User: The target is VirC1 from Rhodobacterales, possibly a single domain of it: MNLITFASLKGGAGKTTSLMAACGSLVSRGTRVGLFEADDNQPLHAWREYAQGKGTWNDACEIANAMDLAAFEQAYEHFETSGYDIALADTQGGGSEFNATIIASSDLIVIPSALTRLDLDSTLDTYAVVDEILEQTETPDIPVAILITQMPSRRLTSAQSFCLDIIEQLPSFDCTLPYRSAFADIKSLGMLHIYREALSQIPSKRIAATHITTAIADADRLADTLLEALEAQDAHP

The starting minibinder is: MSLSGVASFERFPDGTATLRFRIDGKEREIRTDDIREAKKFLIEFLKLYVFESDASEEDKRKAVKQMFSLLREFEEYLKER

Predicted starting complex, target first:
């Protein structure tokens, strides 16, 4: 089983949104995905509840409580022995020692970052903390990359362009996740691939479905990028 | 201080090096043989001094590119020693 961990020291960088977009894309292509809920606010459980109520949840995705080390280890073994190919986790909540265990158990670490100065500062701090954890746990070969989120559709401001130039000096994905209302609202919509299909069955909502199709293309590109990063790690001698 | 020379490193016979970063009259240095320690030091220098500098955004971009280029050169030196 491959574990992809979304790491951020601060909320608002699009971490949970990026995780949800990737999850929806992976399950839409037949992947069984395990999610580790490690956030006290339980955004993943809330997402499932909203999506189940709207009929936009795919049961190929299972959420497990991972609020402490023992719960994480139990959930990891459960997913691995139950035929889950990919698990996704975030590092919000818990102590630094618990975050260190999730990071050291990962096959890929994703650091989401928007293009604001506050997000850049948090991204640099997160990168440094992750790098130190990998040294301390003797797992320096785990790939780490920054994912730019909330990418504007129009010309960047000087401040945004400066943030981008800094991020590009660090390991970063060529793929970005653009700002879209579908991603901003994903917690209320459920899995976007199912939501789009549901909208397409309603004649008065076919235009709205085309906007979701655009967001799906971005989520699919993100999932492809993550899978390629995992494959390069495993196949490359 | 001019933007040329914002970053340099000096090698020592014991296999360590001193990395120096400069901007707007602020200068910091670290002696190390560990690329991760050098990365952390550069990140702290960026946050404390480069981002807060009164230099133009173009000058900051050039400085940052030079600092990361030096870090990559240091990493290569550590692999070869």
């Amino acid at each position: 089983m491959n574990l992809i961990t979304f790491a951020s020291l601060k909320g608002g960088a699009g971490k949970t949104t990026s995780l949800m977009a990737a999850c929806g894309s992976l399950v839409s292509r037949g992947t069984r995905v395990g999610l580790f809920e490690a956030d006290d606010n339980q955004p993943l459980h809330a997402w499932r509840e909203y999506a189940q109520g709207k009929g936009t949840w795919n049961d190929a995705c299972e959420i497990a409580n991972a609020m402490d080390l023992a719960a994480f280890e139990q959930a990891y073994e459960h997913f691995e022995t139950s035929g889950y190919d990919i698990a996704l986790a975030d590092t919000q909540g818990g102590g630094s020692e618990f975050n260190a265990t999730i990071i050291a158990s990962s096959d890929l670490i994703v650091i989401p970052s928007a293009l604001t100065r506050l997000d850049l500062d948090s991204t640099l701090d997160t990168y440094a903390v992750v790098d130190e954890i990998l040294e301390q746990t003797e797992t320096p070969d785990i790939p780490v990359a920054i994912l730019i989120t909330q990418m504007p559709s129009r010309r960047l401001t000087s401040a945004q362009s400066f943030c981008l130039d800094i991020i590009e000096q660090l390991p970063s994905f060529d793929c970005t996740l653009p700002y879209r209302s579908a991603f901003a609202d994903i917690k209320s919509l459920g899995m976007l691939h199912i939501y789009r299909e549901a909208l397409s069955q309603i004649p008065s909502k076919r235009i709205a479905a085309t906007h979701i199709t655009t967001a799906i293309a971005d989520a699919d590109r993100l999932a492809d990028t993550l899978l390629e990063a995992l494959e390069a790690q495993d196949a490359h001698p | 201080m001019s933007l040329s020379g914002v970053a340099s490193f000096e090698r020592f016979p014991d296999g360590t090096a001193t990395l120096r970063f400069r901007i707007d009259g602020k200068e910091r240095e670290i002696r190390t043989d560990d690329i991760r320690e050098a990365k952390k030091f550069l990140i702290e220098f960026l946050k404390l001094y480069v981002f807060e500098s009164d230099a133009s955004e173009e000058d900051k971009r050039k400085a940052v590119k030079q600092m990361f280029s030096l870090l990559r050169e240091f990493e290569e030196y550590l692999k070869e020693r």

Reply: Each effect rests on a model's assessment of a predicted interface, so structures and outcomes alike are computed, not measured.

User: With the starting binder as the reference, how do F51L and R61D affect the bound state?

Reply: Its predicted stability is unaltered. In the binder's first helix, Phe51 lies against the target's Arg117, Leu120, Leu124, Phe162 and Ile166. The smaller leucine loses Leu124 and Ile166 but adds a backbone hydrogen bond to Arg117. In the second helix, Asp61 replaces a salt bridge to target Asp165 with like charges side by side, apparently a tolerable change. The reference stays.

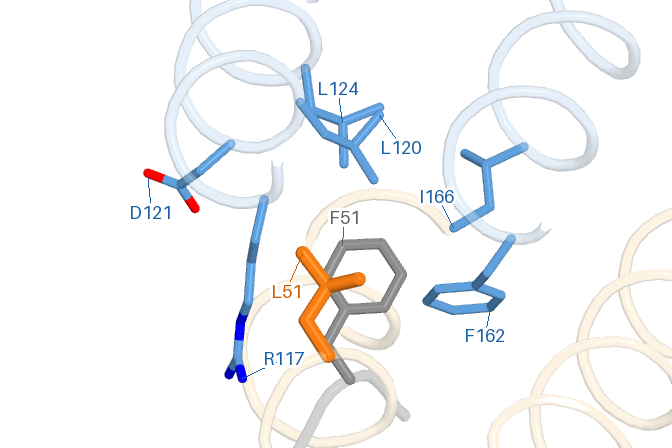
F51L amid target Arg117, Leu120, Leu124, Phe162 and Ile166, with the old side chain gray, the new one orange and target residues blue. Dashes in these pictures mark polar contacts in a single prediction; the description keeps to bonds found in a majority of the models.

User: What would you expect F51L with F68Y to do to binding strength?

Reply: Probably weaken it greatly. Binder Phe68 rests on target Gln169 and Leu170, but the mutant cannot be placed reliably. Since F51L is tolerated in the previous mutant, suspicion falls on tyrosine's added hydroxyl, though it is not tested alone.

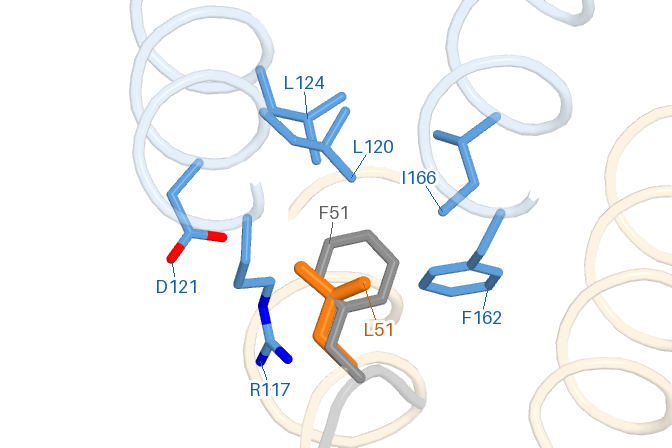
F51L near target Arg117, Leu120, Leu124 and Phe162.

User: For F51Y, E52F, E57K and F68D, in which direction does binding move?

Reply: Sharply downward in the prediction, with no dependable pose. The binder gives up Glu52's salt bridge to target Arg117, reverses a charge beside target Ser158, and puts polar groups where both phenylalanines meet hydrophobic surface. Any of these could contribute.

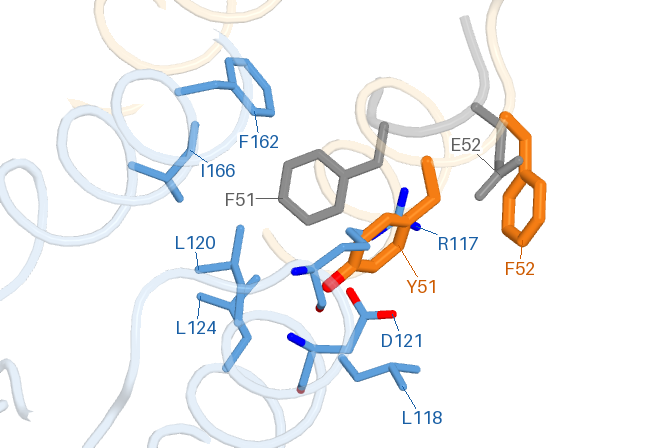
F51Y and E52F, laid onto the reference pose, near target Arg117, Leu118 and Leu120.

User: Do R36V and F51N leave binding better or worse than the reference?

Reply: Neither; predicted binding is about equal. In the first helix, Val36 keeps arginine's contacts with target Asp131 and Glu135 and adds Glu132. Asn51 only grazes the target, while binder Val64 gains target Phe162. An aromatic ring at 51 seems dispensable here. The reference is unchanged.

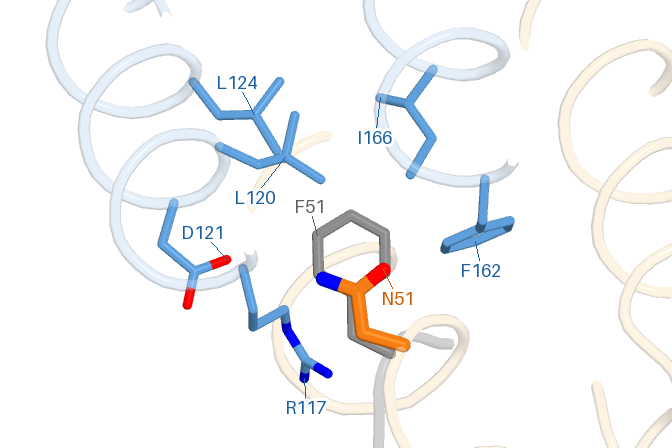
F51N facing target Arg117, Asp121, Phe162 and Ile166.

User: How would you characterise the impact of K40R, E57Y, K60L and F68V on the bound state?

Reply: It is predicted to be destabilised. Binder position 40 shifts its salt bridge from target Glu132 to Asp131 and Glu135. Tyr57 extends from target Ser158 to Ala159 and Phe162, Leu60 keeps Phe162, and Val68 loses Leu170. The added packing brings no net benefit, and no single cause stands out.

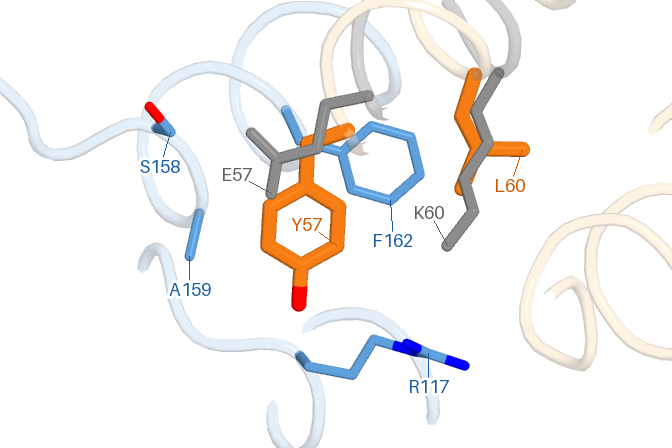
E57Y and K60L beside target Arg117, Ser158, Ala159 and Phe162.

User: What might D34H and E37R do to the strength of binding?

Reply: Probably strengthen it. Neither original residue touches the target steadily. His34, in a binder loop, now brushes target Glu135, while Arg37 in the first helix has no steady partner. Removing two negative charges and adding a positive one plausibly suits this acidic part of the target. This mutant becomes the reference.

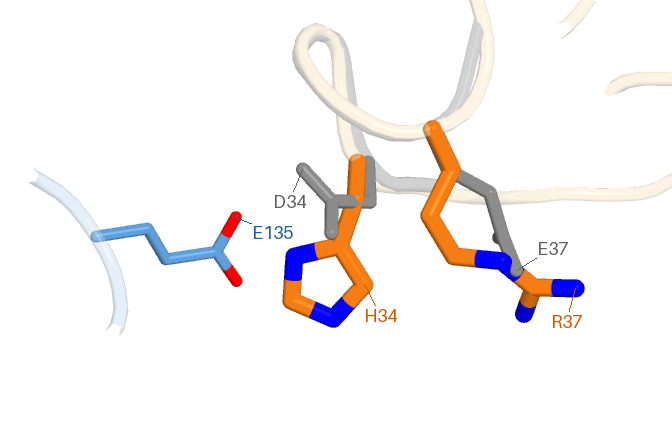
D34H and E37R near target Glu135.

User: Which way does binding go with K39H, I43L, E57D and F68V?

Reply: Upward: predicted binding improves. His39 trades lysine's salt bridge to target Asp131 for a hydrogen bond and packs against Tyr127. One helical turn along, Leu43 reaches target Tyr127, Ala128 and Leu170, where isoleucine touches Leu124. Asp57 swaps target Ser158 for a salt bridge to Arg117, and Val68 retains only Gln169. Binder Arg36 also gains a hydrogen bond to the backbone of target Pro140. Credit cannot be divided, and all four substitutions enter the reference.

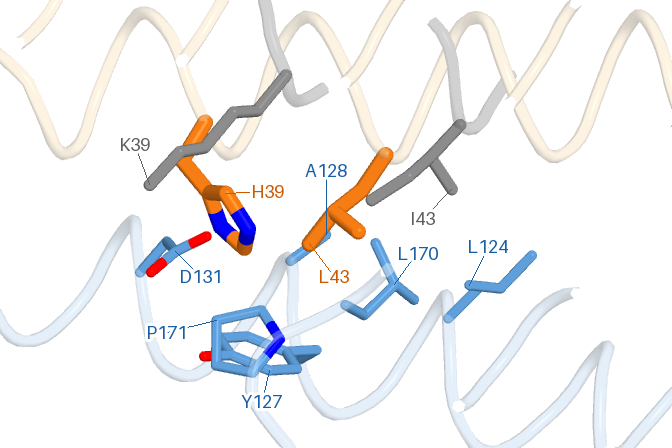
I43L and K39H among target Leu124, Tyr127, Ala128, Asp131 and Leu170.

User: Is binding better or worse with R36V and L42K?

Reply: Far worse, as modelled. Binder Arg36 now has a salt bridge to target Asp131, packing against Leu134, and hydrogen bonds to the backbone of Pro140 and Ile142. Valine keeps none of these. Lys42 gains a hydrogen bond to target Gln169's backbone, where leucine only skims Leu170. R36V may cost more than before because arginine now does more, although L42K could also be responsible.

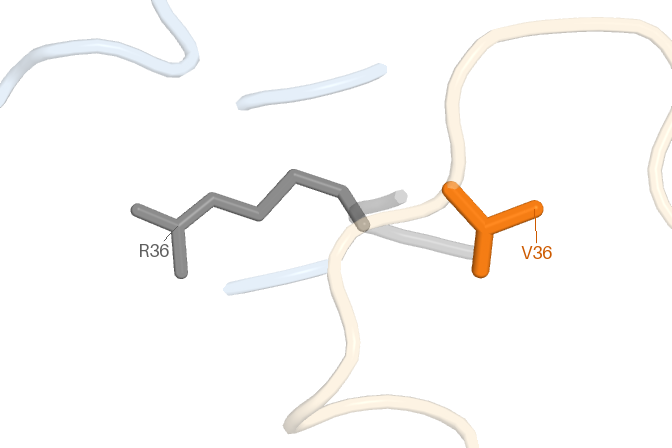
R36V, with the old binder laid onto the new pose and no target residue close enough to draw.

User: What happens to the bound state with S2N, A38G, V50I and Q66Y?

Reply: It is strongly destabilised in the prediction. Only binder position 50 touches the target, meeting Phe162 with either side chain. Elsewhere, binder Arg36 loses both hydrogen bonds to the target backbone. Gly38 might loosen the helix carrying it, since glycine favors helices much less than alanine does.

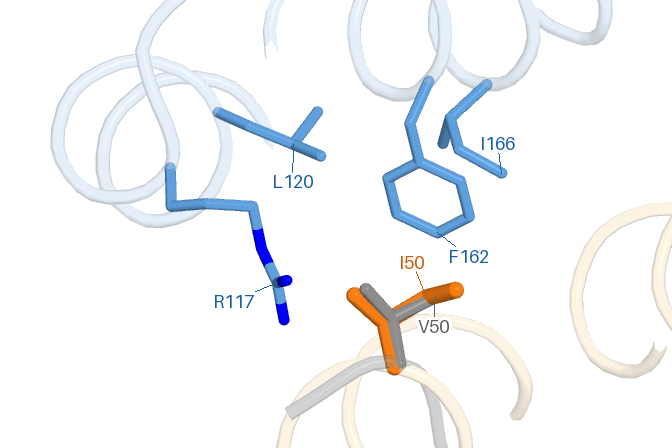
V50I near target Arg117, Leu120, Phe162 and Ile166.

User: What do you expect from F12H and E80S, if anything?

Reply: Probably stronger binding. Position 12 is in the binder's first strand and 80 is near its C-terminus. Neither has a steady target contact before or after, so contacts do not explain the gain. Both are carried into the reference.

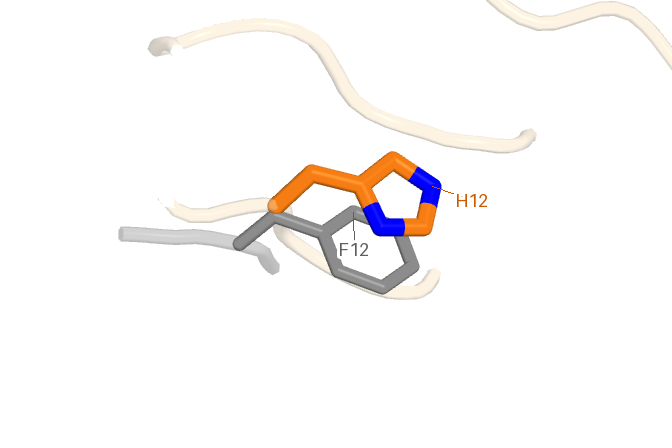
F12H, with no target residue close enough to draw.

User: For K26L, D33N, V50I and Q66Y, what is the direction of any change?

Reply: Upward, according to the prediction. Ile50, one carbon larger than valine, keeps target Phe162 and adds Ile166, a plausible hydrophobic fit. The other three make no steady target contact. V50I and Q66Y also appear in the much weaker mutant containing S2N and A38G, so their companions or the background evidently matter. This mutant is the new reference.

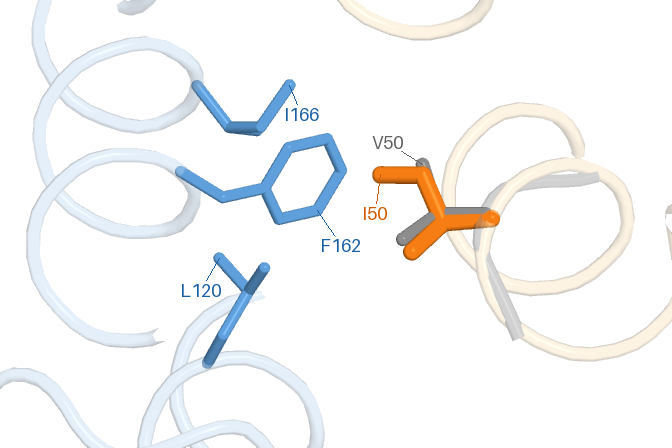
V50I beside target Leu120, Phe162 and Ile166.

User: Do R61Y and R72G leave the binder better or worse off?

Reply: Neither; computed binding looks about equal. Tyr61 gives up arginine's salt bridge to target Asp165 and contact with Phe162, but packs on Asp165 and hydrogen-bonds to Gln169. Gly72 loses arginine's hydrogen bond to that glutamine's backbone. Again the salt bridge from 61 seems optional. The reference stands.

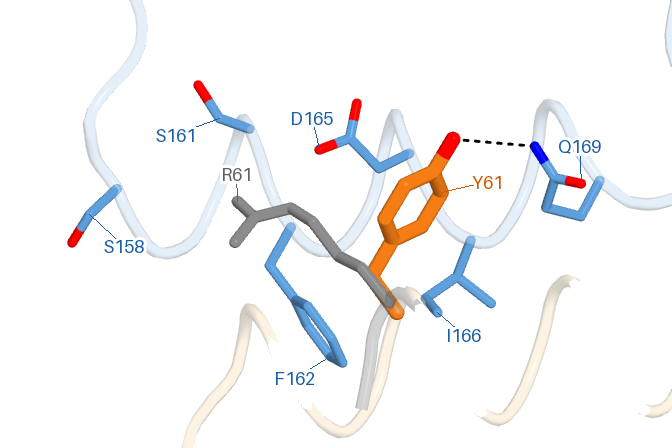
R61Y near target Phe162, Asp165 and Gln169.

User: How do R37L, L46F, K47R and D57E bear on the bound state?

Reply: They are predicted to destabilise it severely, leaving no credible pose. In the reference, binder Arg37 pairs with target Glu135, Lys47 with Asp121 and Asp125, and Asp57 with Arg117, while Leu46 lightly touches Leu124 and Leu170. Leucine cannot keep the first salt bridge, and the three larger side chains may fit poorly, but their effects are inseparable.

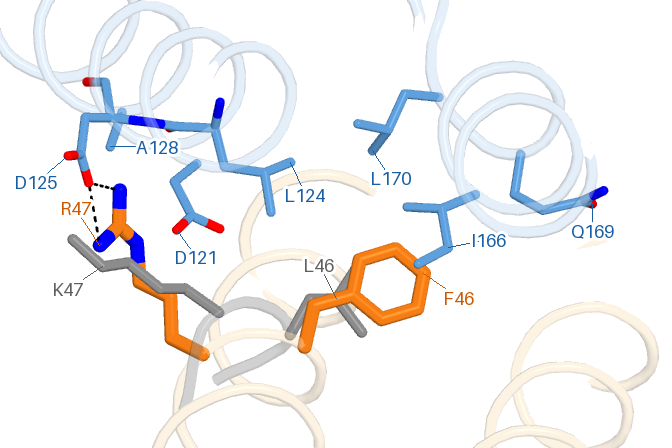
K47R and L46F near target Asp121, Leu124, Asp125 and Leu170.

User: What would H39N, L42Y, L43I and I50M do to binding strength?

Reply: Probably weaken it a great deal. Asn39 keeps the hydrogen bond to target Asp131 but loses the ring's packing on Tyr127. Ile43 exchanges target Ala128 and Leu170 for Leu124, Met50 exchanges Phe162 for Leu120, and Tyr42 loses leucine's faint touch on Leu170. Together these suggest that side-chain shape matters as well as hydrophobicity.

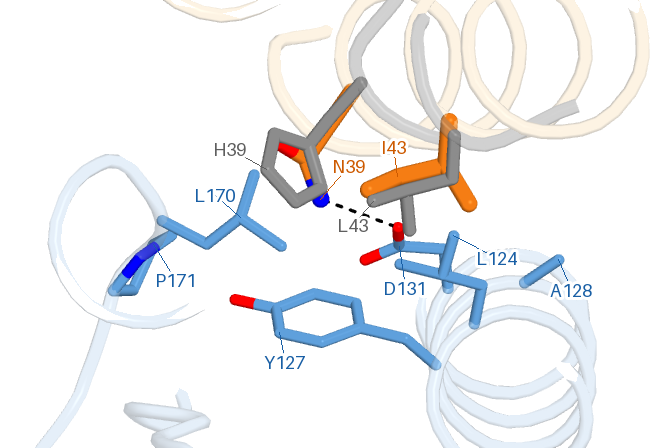
L43I and H39N among target Leu124, Tyr127, Ala128, Asp131 and Leu170.

User: In which direction do S8T and E73R take binding?

Reply: Steeply downward, as computed. These sites, in the binder's first strand and second helix, have no steady target contact in either form. Binder Ile50 loses target Ile166 and binder Lys60 comes near the like-charged target Arg117, but these shifts hardly explain so large a drop.

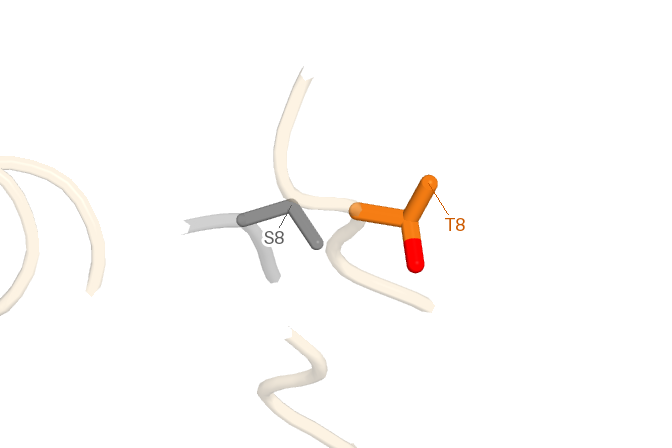
S8T, with no target residue near enough to show.

User: Compared with the reference, is binding better or worse with H39F, F51I, K60E and R61W?

Reply: Far worse in the prediction, with no trustworthy placement. Phe39 cannot make histidine's hydrogen bond to target Asp131, and Ile51 changes the shape presented to target Arg117, Leu120 and Asp121. Glu60 and Trp61 replace two basic residues lying on target Phe162, and Glu60 may be repelled by nearby Asp165. None is isolated.

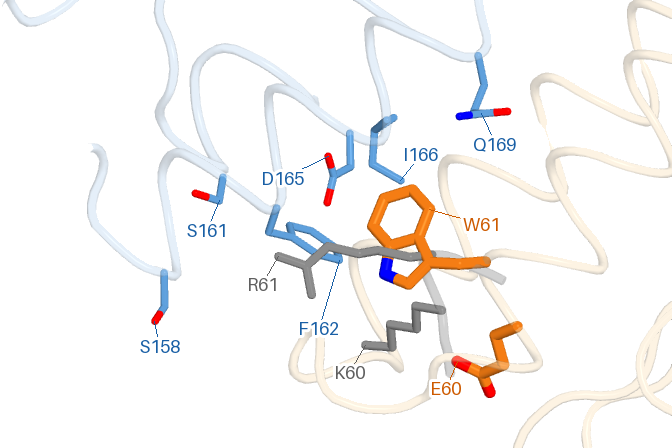
R61W and K60E near target Ser158, Phe162 and Asp165.

User: What is the impact of K40E, L42I, L43V and K47E on the bound state?

Reply: It is predicted to be heavily destabilised. Binder Lys40 forms a salt bridge with target Glu132, and Lys47 with Asp121 and Asp125; the glutamates face those same acids with like charge. Val43 loses target Tyr127 and Leu170, and Ile42 has no steady contact. Repulsion is a likely contributor, alongside reduced packing.

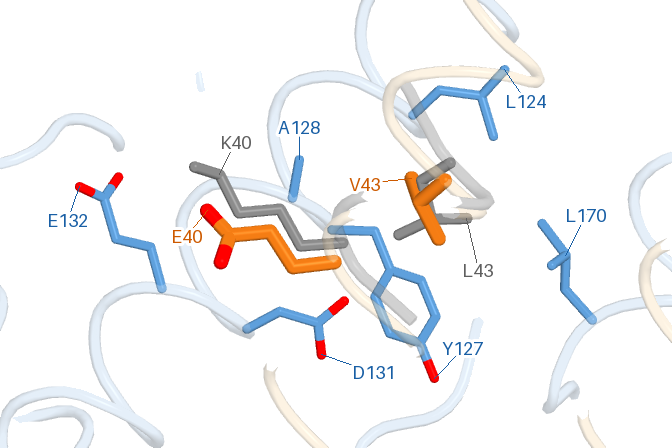
K40E and L43V near target Leu124, Tyr127, Ala128, Asp131 and Glu132.

User: Which design is best overall?

Reply: The reference that adds K26L, D33N, V50I and Q66Y, which also inherits F12H, D34H, E37R, K39H, I43L, E57D, F68V and E80S. It has a confidently modelled interface and far better predicted binding than the start: MSLSGVASFERHPDGTATLRFRIDGLEREIRTNHIRRAHKFLLEFLKLYIFESDASDEDKRKAVKYMVSLLREFEEYLKSR

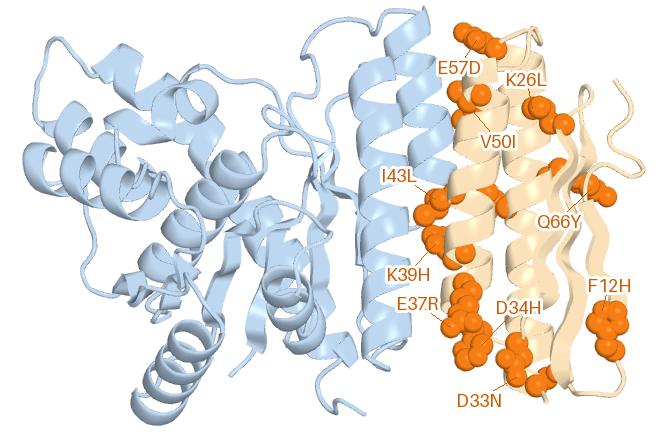
The final complex, with the target pale blue, the binder pale orange and side chains that differ from the start as orange spheres.

User: What does this target want from a binder?

Reply: The predictions favor basic and hydrogen-bonding side chains along the target's acidic helix. Binder Lys47 meets Asp121 and Asp125, Lys40 meets Glu132, and His34 and Arg37 meet Glu135. Binder Arg36 reaches both Asp131 and the backbone of the target's loop, while His39 combines a hydrogen bond to Asp131 with packing on Tyr127.

They also favor well-fitted hydrophobic residues: binder Leu43 against Tyr127, Ala128 and Leu170, and Ile50 against Phe162 and Ile166. A short acid at 57 complements target Arg117. Binder positions 51 and 61 appear more forgiving, and valine suffices at 68.

The predictions argue against acids at 40 and 47, losing Arg36 or Arg37 from the final interface, tyrosine or aspartate at 68, and glycine at 38. These lessons come from combined substitutions, so each is an inference, and even positions away from the target can shift predicted binding greatly.